Designing a nanobody against an HMA domain-containing protein

The target is an HMA domain-containing protein from Hyphomicrobiales, or possibly one domain of it: MTTDKIEVTIRIDKKEARSLGEVVGDLKLKGLEQVQSHERFMIVNGTVNPDALDALRAVKGVASVRKDVAYKPQAN

The starting nanobody, numbered sequentially and not by an antibody scheme: EVQLVESGGGLVQPGGSLRLSCAASGSIFGINVMAWYRQAPGKGRELVAGIDKTGIKDYADSVKGRFTISRDNAKNTLYLQMNSLRPEDTAVYYCAFFRLLGRRQLMFRYWGQGTLVTVSS

A model of the two together, with the target as the first chain:
Amino acid sequence: MTTDKIEVTIRIDKKEARSLGEVVGDLKLKGLEQVQSHERFMIVNGTVNPDALDALRAVKGVASVRKDVAYKPQAN
Amino acid sequence: EVQLVESGGGLVQPGGSLRLSCAASGSIFGINVMAWYRQAPGKGRELVAGIDKTGIKDYADSVKGRFTISRDNAKNTLYLQMNSLRPEDTAVYYCAFFRLLGRRQLMFRYWGQGTLVTVSS
């Protein structure tokens, strides 16, 4: 059984009345860690147990949650 | 898809300047936001600066006034001009492009490999 945490990109609804900080607070309560926020662009990144994806999606103001695309680094 | 290659890192003395570039190849359809992140040894990755397709920019407080993000739409290249560099700016710098696609407007994040910036006497 694999229990790895995954990186996610979360888009916040631009029509959300709550501040990004309030939405992020709720996301952290649902297990989001290593949070990085683009307040101006309403994007939140972080890591989470895959079992919590639906809980993140249920947070008011969350427009989408997507696992980051794995991309092989290009050698210089 | 899209491939991102960072360049411009190196060793520089405190107070110096560097200009980072991130060249995108492949499809840029749907790219909405482009950003620079950095990760110092033993620390978490942090957002440095972002710019959207309309040219609106945002910066972390720690770099505001010293760093300038910009893009060249014709070349699909993202830049970070770093002035007044400090030892605490030492990190691997990564560019990231965010693509918005589909009816549900899913946001995909694509990473580059990173370029090392060392600020040391």

None of these binders has been made or tested, so every structure and binding effect here is a computed prediction.

Round 1 makes Gly50→Glu and Asp58→Glu in the binder's CDR2 loop, which leaves the nanobody a far stronger predicted binder. The starting design has no reliable modelled placement on the target, but this one does. Glu50 hydrogen-bonds to target His38 and rests against both that ring and target Phe41. Glu58 lies against the target's helical Arg40 and Phe41, forming a salt bridge with the arginine. Added reach probably helps, since glycine has no side chain and aspartate is a carbon shorter than glutamate. Both mutations go into the baseline, the best design so far.

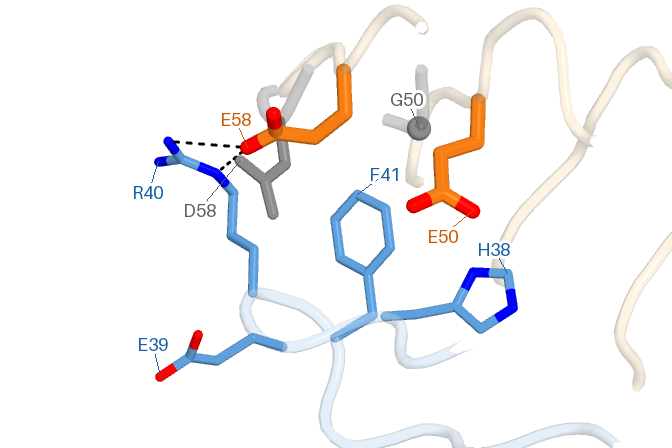
Gly50→Glu and Asp58→Glu, with old side chains in gray, new ones in orange, and target residues including His38, Arg40 and Phe41 in blue. Only one of the repeated predictions is pictured each time, with dashes for its possible hydrogen bonds; some don't hold up in repeat predictions, and the text doesn't count them.

Round 2 tries Leu106→Gly and Arg109→Met in CDR3, and the bottom line is much poorer predicted binding. In the baseline, Leu106 leans on target Arg66. Arg109 forms a salt bridge with target Asp68, a hydrogen bond with target Asn45 and a backbone hydrogen bond with target Val69. Methionine has no charge and glycine offers nothing to pack with, which may be why the variant finds no settled position.

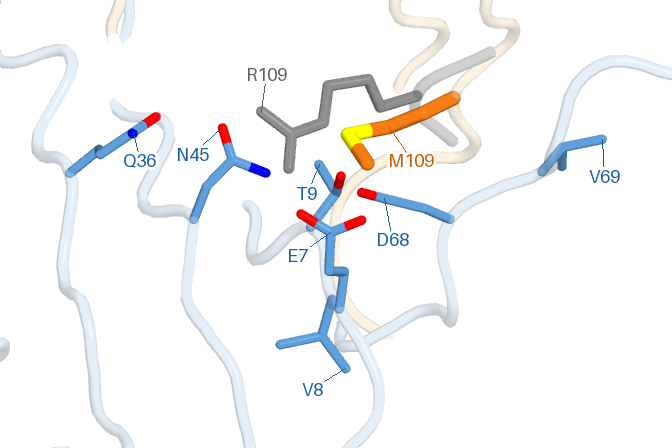
Arg109→Met, overlaid on the baseline pose, near target Asn45, Asp68 and Val69.

If Leu100→Gln and Arg109→Leu are made, as in round 3, binding is likely to be far poorer. The modelled complex again becomes uncertain. Binder Leu100 only grazes target Arg11, so suspicion falls mainly on position 109, where leucine cannot replace arginine's polar bonds to target Asn45 and Asp68. The pairing leaves that unproven.

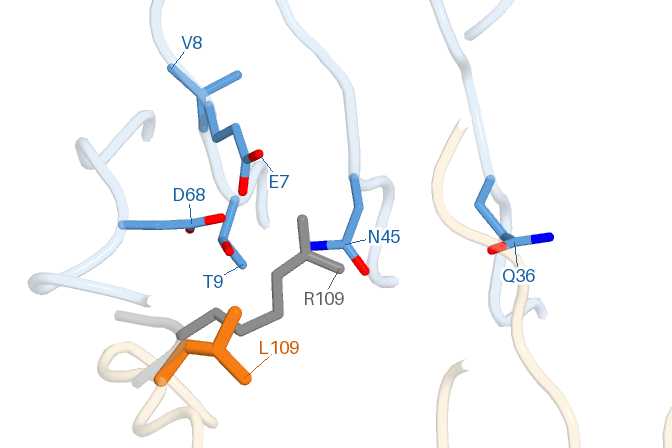
Arg109→Leu near target Thr9, Asn45 and Asp68.

With Glu58→Leu and Leu106→Tyr in round 4, predicted binding comes out weaker than the baseline. Leu58 still touches target Arg40 but cannot form the salt bridge. Tyr106 reaches target Ser64 as well as Arg66, while its neighbor Met107 loses a backbone hydrogen bond to that serine. Target His38 gains a hydrogen bond from binder Tyr37 and loses its packing with Glu50. The new contacts apparently do not make up for the old ones.

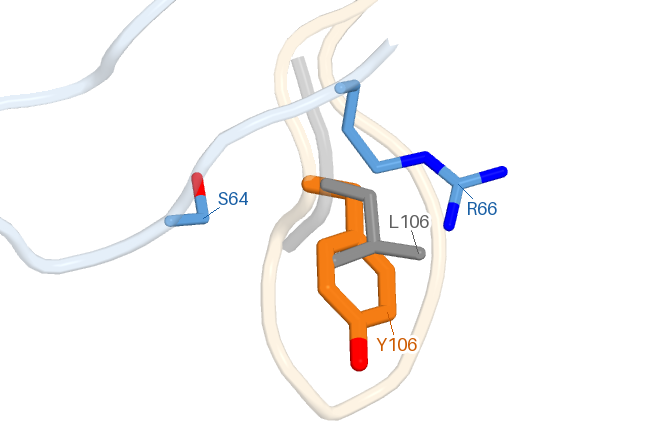
Leu106→Tyr beside target Ser64 and Arg66.

Were the binder to take on round 5's Glu58→Tyr and Leu106→Gly, the expected result would be a large loss of binding. No dependable bound arrangement emerges. Tyrosine gives up the charge that pairs with target Arg40, and glycine removes the side chain lying against target Arg66 while possibly loosening CDR3. Either could be responsible.

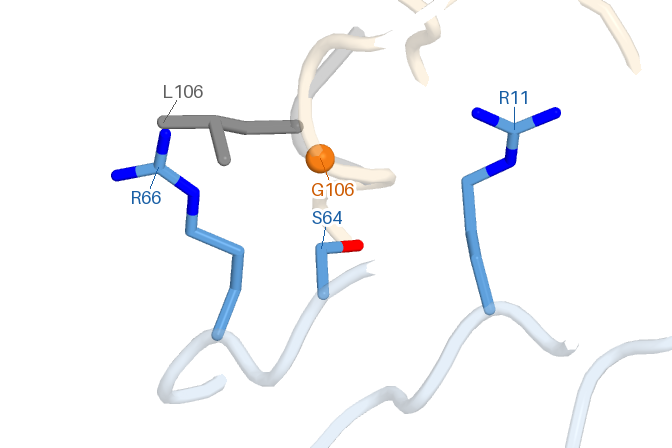
Leu106→Gly with target Arg11, Ser64 and Arg66.

Round 6, Phe98→Thr, is likely a major setback. The binder's Phe98 ring sits on Thr9, Ile43 and Asn45 in the target's strands, and with threonine there the nanobody can no longer be placed with confidence. This mutation comes alone, so the effect belongs to position 98. A small side chain probably cannot cover the surface that the ring does.

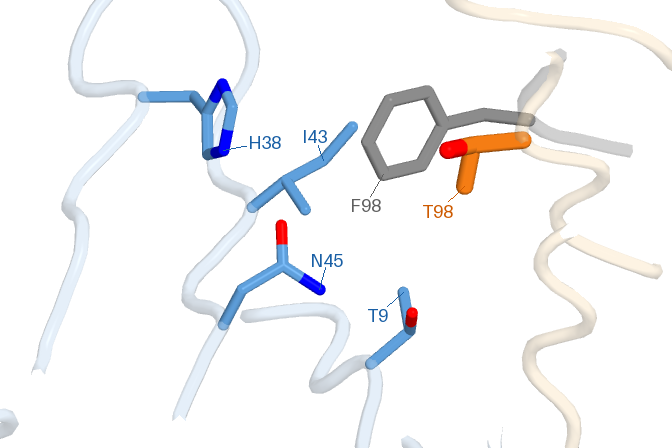
Phe98→Thr, overlaid on the baseline pose, with target Thr9, Ile43 and Asn45.

In round 7, Met107→Tyr and Arg109→Gln leave the nanobody a much weaker predicted binder, with no clear docking position. In the baseline, flexible Met107 fits against target Thr9, Arg11 and Ile43, where a rigid ring may be hard to accommodate. Glutamine at 109 can make hydrogen bonds, but it is shorter than arginine and has no charge to offer target Asp68.

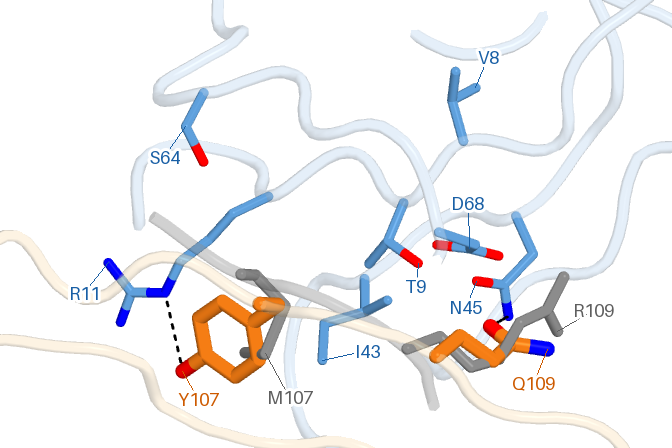
Met107→Tyr and Arg109→Gln among target Thr9, Arg11, Ile43, Asn45 and Asp68.

The verdict on round 8, Phe108→Leu with Tyr110→Phe, is far poorer predicted binding. Both original rings touch Val69 in a target loop, and Phe108 also meets target Arg66. The replacements look mild, as both can still make hydrophobic contacts, yet the variant has no well-defined fit. The old contacts do not explain so large a drop.

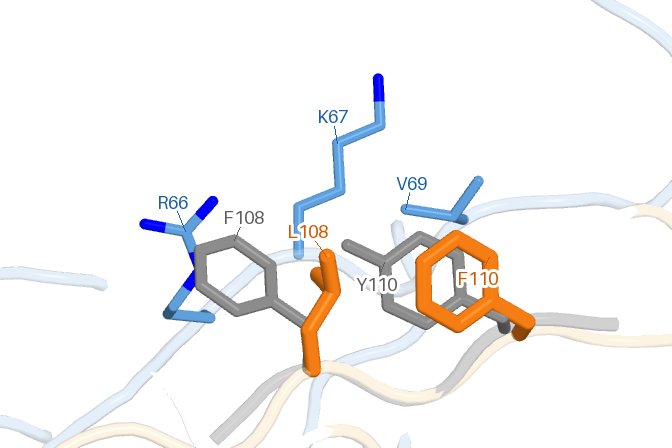
Phe108→Leu and Tyr110→Phe near target Arg66, Lys67 and Val69.

If round 9's Leu106→Tyr and Arg109→Trp are made, binding is likely to be much poorer. The binding geometry becomes uncertain, although Tyr106 could sit against target Arg66 in round 4. That points tentatively to the tryptophan, which brings a bulky, neutral ring to the polar site formed by target Asn45 and Asp68.

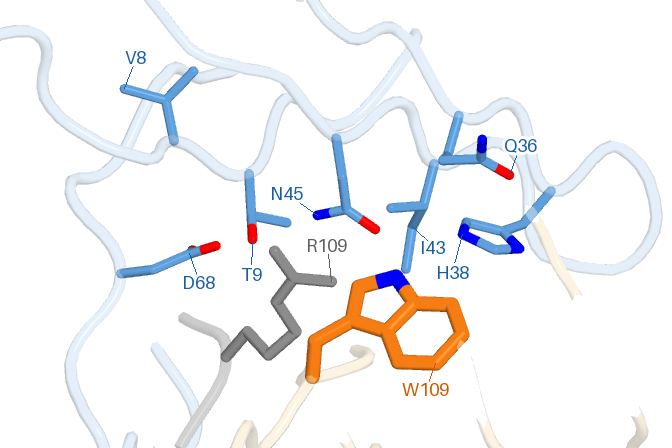
Arg109→Trp with target Thr9, Ile43, Asn45 and Asp68.

With Glu58→Asp and Phe108→Tyr in round 10, modelled binding falls below the baseline. Tyr108 keeps the contacts with target Arg66 and Val69, but Asp58 only brushes target Arg40, losing the salt bridge and the contact with target Phe41. This suggests that the acid needs length as well as charge. Elsewhere, binder Val33 picks up target Ile43 and binder Tyr37 picks up target Gln36 and His38, while Met107 loses its backbone bond to target Ser64.

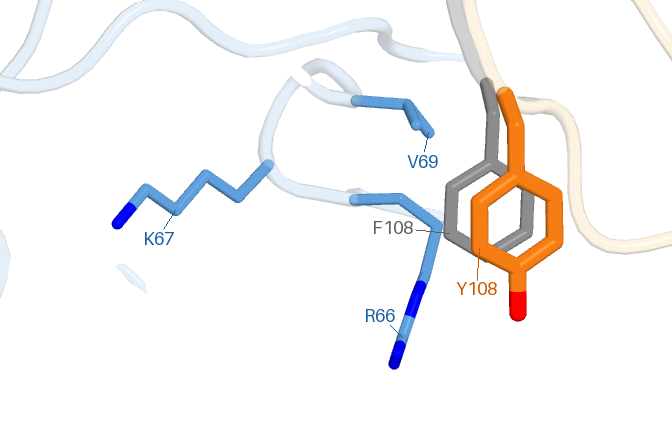
Phe108→Tyr beside target Arg66, Lys67 and Val69.

Were the binder to adopt Gln105→Glu in round 11, the predicted result would be a loss of binding. An acid near target Arg11 sounds attractive, but either residue makes the same backbone hydrogen bond to it and no salt bridge appears. The contacts leave the decline unexplained, and the round 1 design remains the baseline.

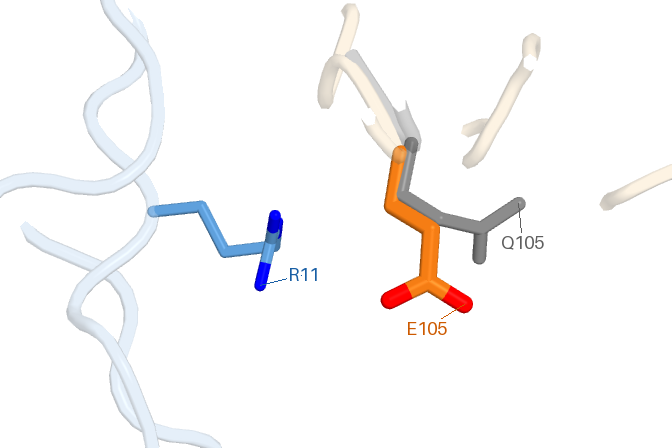
Gln105→Glu next to target Arg11.

Round 12, Phe98→Tyr with Leu106→Val, is likely an improvement. Tyr98 keeps a ring on target Thr9 and Ile43 and now hydrogen-bonds to target Asn45, a plausible use of its added hydroxyl. Val106 touches target Ser64 as well as Arg66, and binder Arg109 gains contact with target Thr9. The credit cannot be divided between the mutations, and both join the baseline.

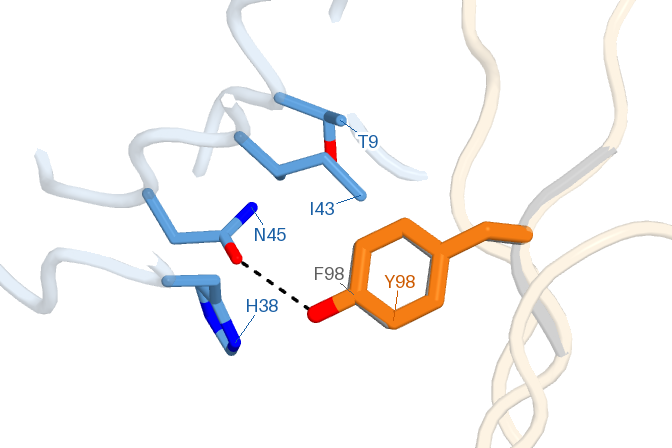
Phe98→Tyr with target Thr9, His38, Ile43 and Asn45.

In round 13, Val106→Thr and Met107→Ile leave a far weaker predicted binder. Thr106 still meets target Ser64 and Arg66, and Ile107 retains methionine's contacts with target Thr9, Arg11, Ile43 and Ser64. Added polarity at 106 or branching at 107 might carry a cost, but the contacts themselves show no cause.

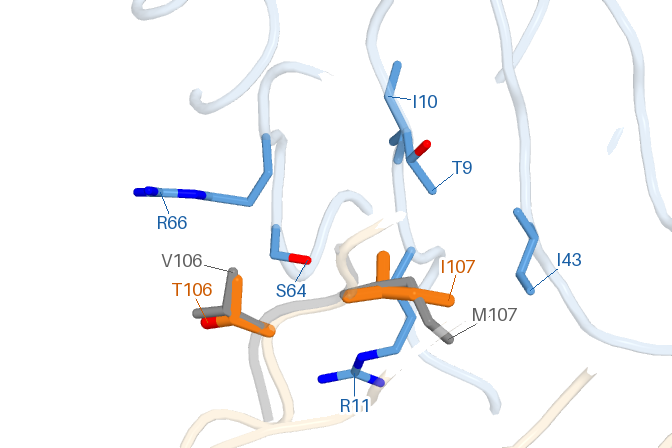
Val106→Thr and Met107→Ile among target Thr9, Arg11, Ile43, Ser64 and Arg66.

The bottom line on Arg104→Leu, in round 14, is much poorer predicted binding. Arg104 has a backbone hydrogen bond with target Arg11, whereas leucine makes no lasting contact with the target. Further along CDR3, Met107 loses its bond to target Ser64 and Arg109 comes away from target Thr9. The arginine at 104 may therefore help hold the whole loop in position.

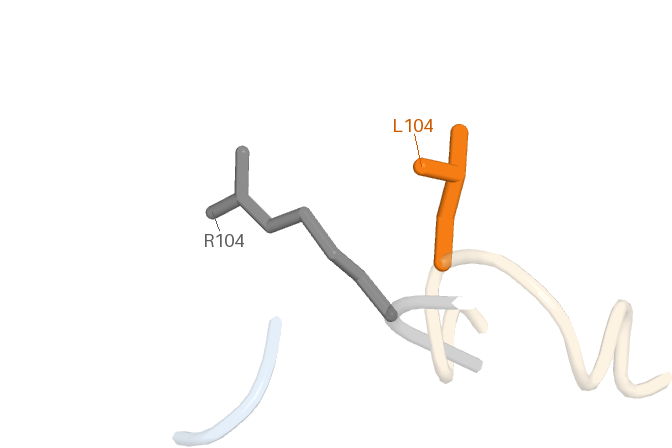
Arg104→Leu, with no target residue close enough to be drawn.

If Met107→Leu and Tyr110→Ser are made in round 15, binding is likely to be far poorer. The variant has no convincing placement. Branched leucine may fit target Thr9, Arg11 and Ile43 less well than methionine does, and serine lacks the ring that covers target Val69.

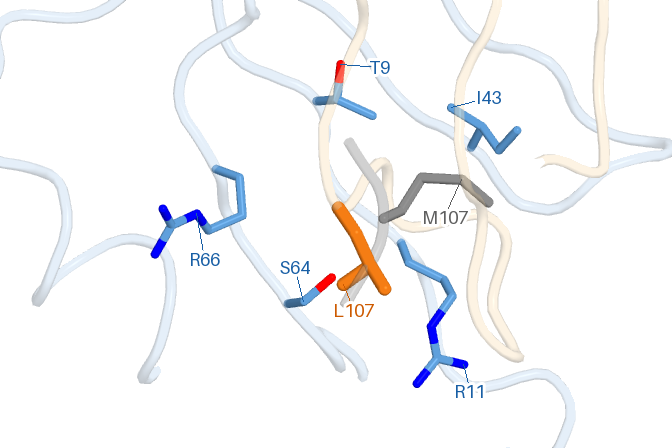
Met107→Leu, overlaid on the baseline pose, with target Thr9, Arg11, Ile43 and Ser64.

With Phe108→Thr in round 16, predicted binding comes out stronger than the baseline, and the mutation is kept. By this stage Phe108 contacts only target Arg66, and threonine does the same, while binder Arg109 loses its contact with target Thr9. Nothing there accounts for the gain, though a small polar residue may suit the spot beside a charged arginine.

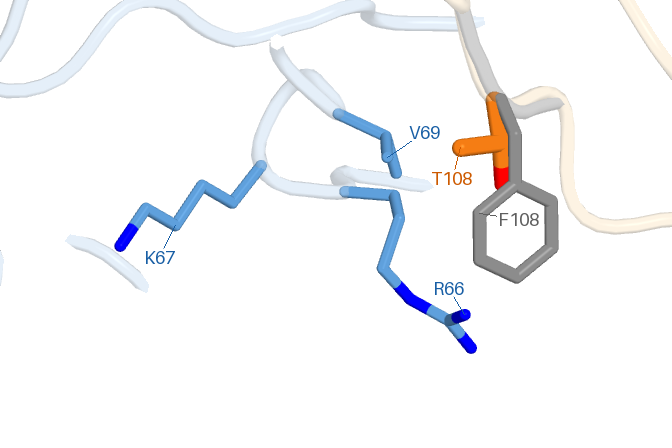
Phe108→Thr beside target Arg66, Lys67 and Val69.

Were the binder to take on Glu50→Gly and Ile56→Leu in round 17, the expected result would be a loss of binding. Gly50 gives up target His38 and scarcely reaches target Phe41. Leu56 adds that phenylalanine to the contact isoleucine had with target Arg40, but binder Glu58 loses its salt bridge. The binder's Tyr37 and Leu47 now engage target His38, and its Arg45 bonds to target Gln36, apparently without compensating. Neither mutation is kept.

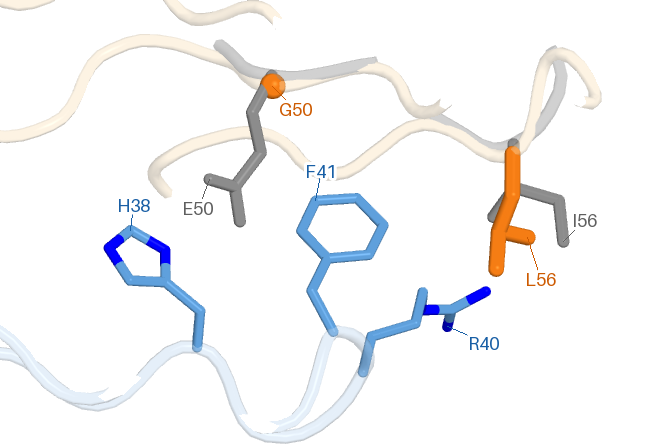
Glu50→Gly and Ile56→Leu with target His38, Arg40 and Phe41.

The best design overall is the round 16 baseline, which is predicted to bind far better than the start. It carries Gly50→Glu, Asp58→Glu, Phe98→Tyr, Leu106→Val and Phe108→Thr.

Its sequence: EVQLVESGGGLVQPGGSLRLSCAASGSIFGINVMAWYRQAPGKGRELVAEIDKTGIKEYADSVKGRFTISRDNAKNTLYLQMNSLRPEDTAVYYCAFYRLLGRRQVMTRYWGQGTLVTVSS

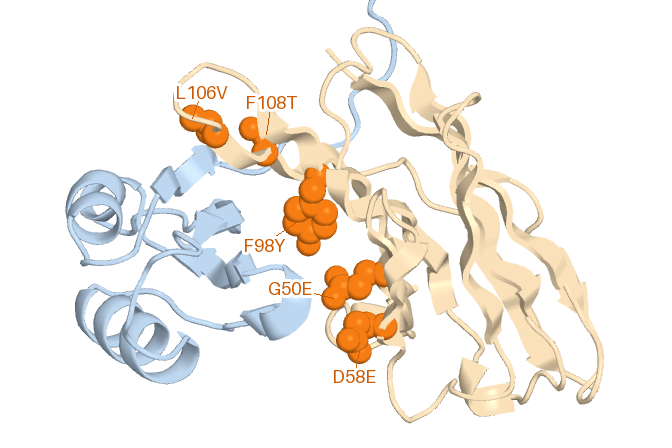
The final complex, with the target in pale blue, the binder in pale orange and the side chains that differ from the start as orange spheres.

Against this target, the predictions favor long acidic side chains in the binder's CDR2: Glu50 facing target His38 and Phe41, and Glu58 paired with target Arg40. On the target's strands they favor an aromatic ring at binder position 98, where tyrosine can also bond to target Asn45, and flexible Met107 against target Thr9, Arg11 and Ile43. Compact side chains suffice beside target Arg66, with valine at binder position 106 and threonine at 108.

They also favor keeping the binder's Arg104 and Gln105 by target Arg11, its Tyr110 on target Val69, and its Arg109, which in the final model forms salt bridges with target Glu7 and Asp68. The binder's framework extends the interface, with Trp111 on target Asp68 and Val69 and Gln113 on target Tyr71, though neither is varied here.

The clearest things to avoid, each predicted to weaken binding by itself, are threonine at binder position 98, leucine at 104 and glutamate at 105. With less certainty, because the evidence comes from paired mutations, the predictions also argue against shortening or neutralizing the CDR2 glutamates, putting glycine or tyrosine at 106, and replacing Met107, Arg109 or Tyr110.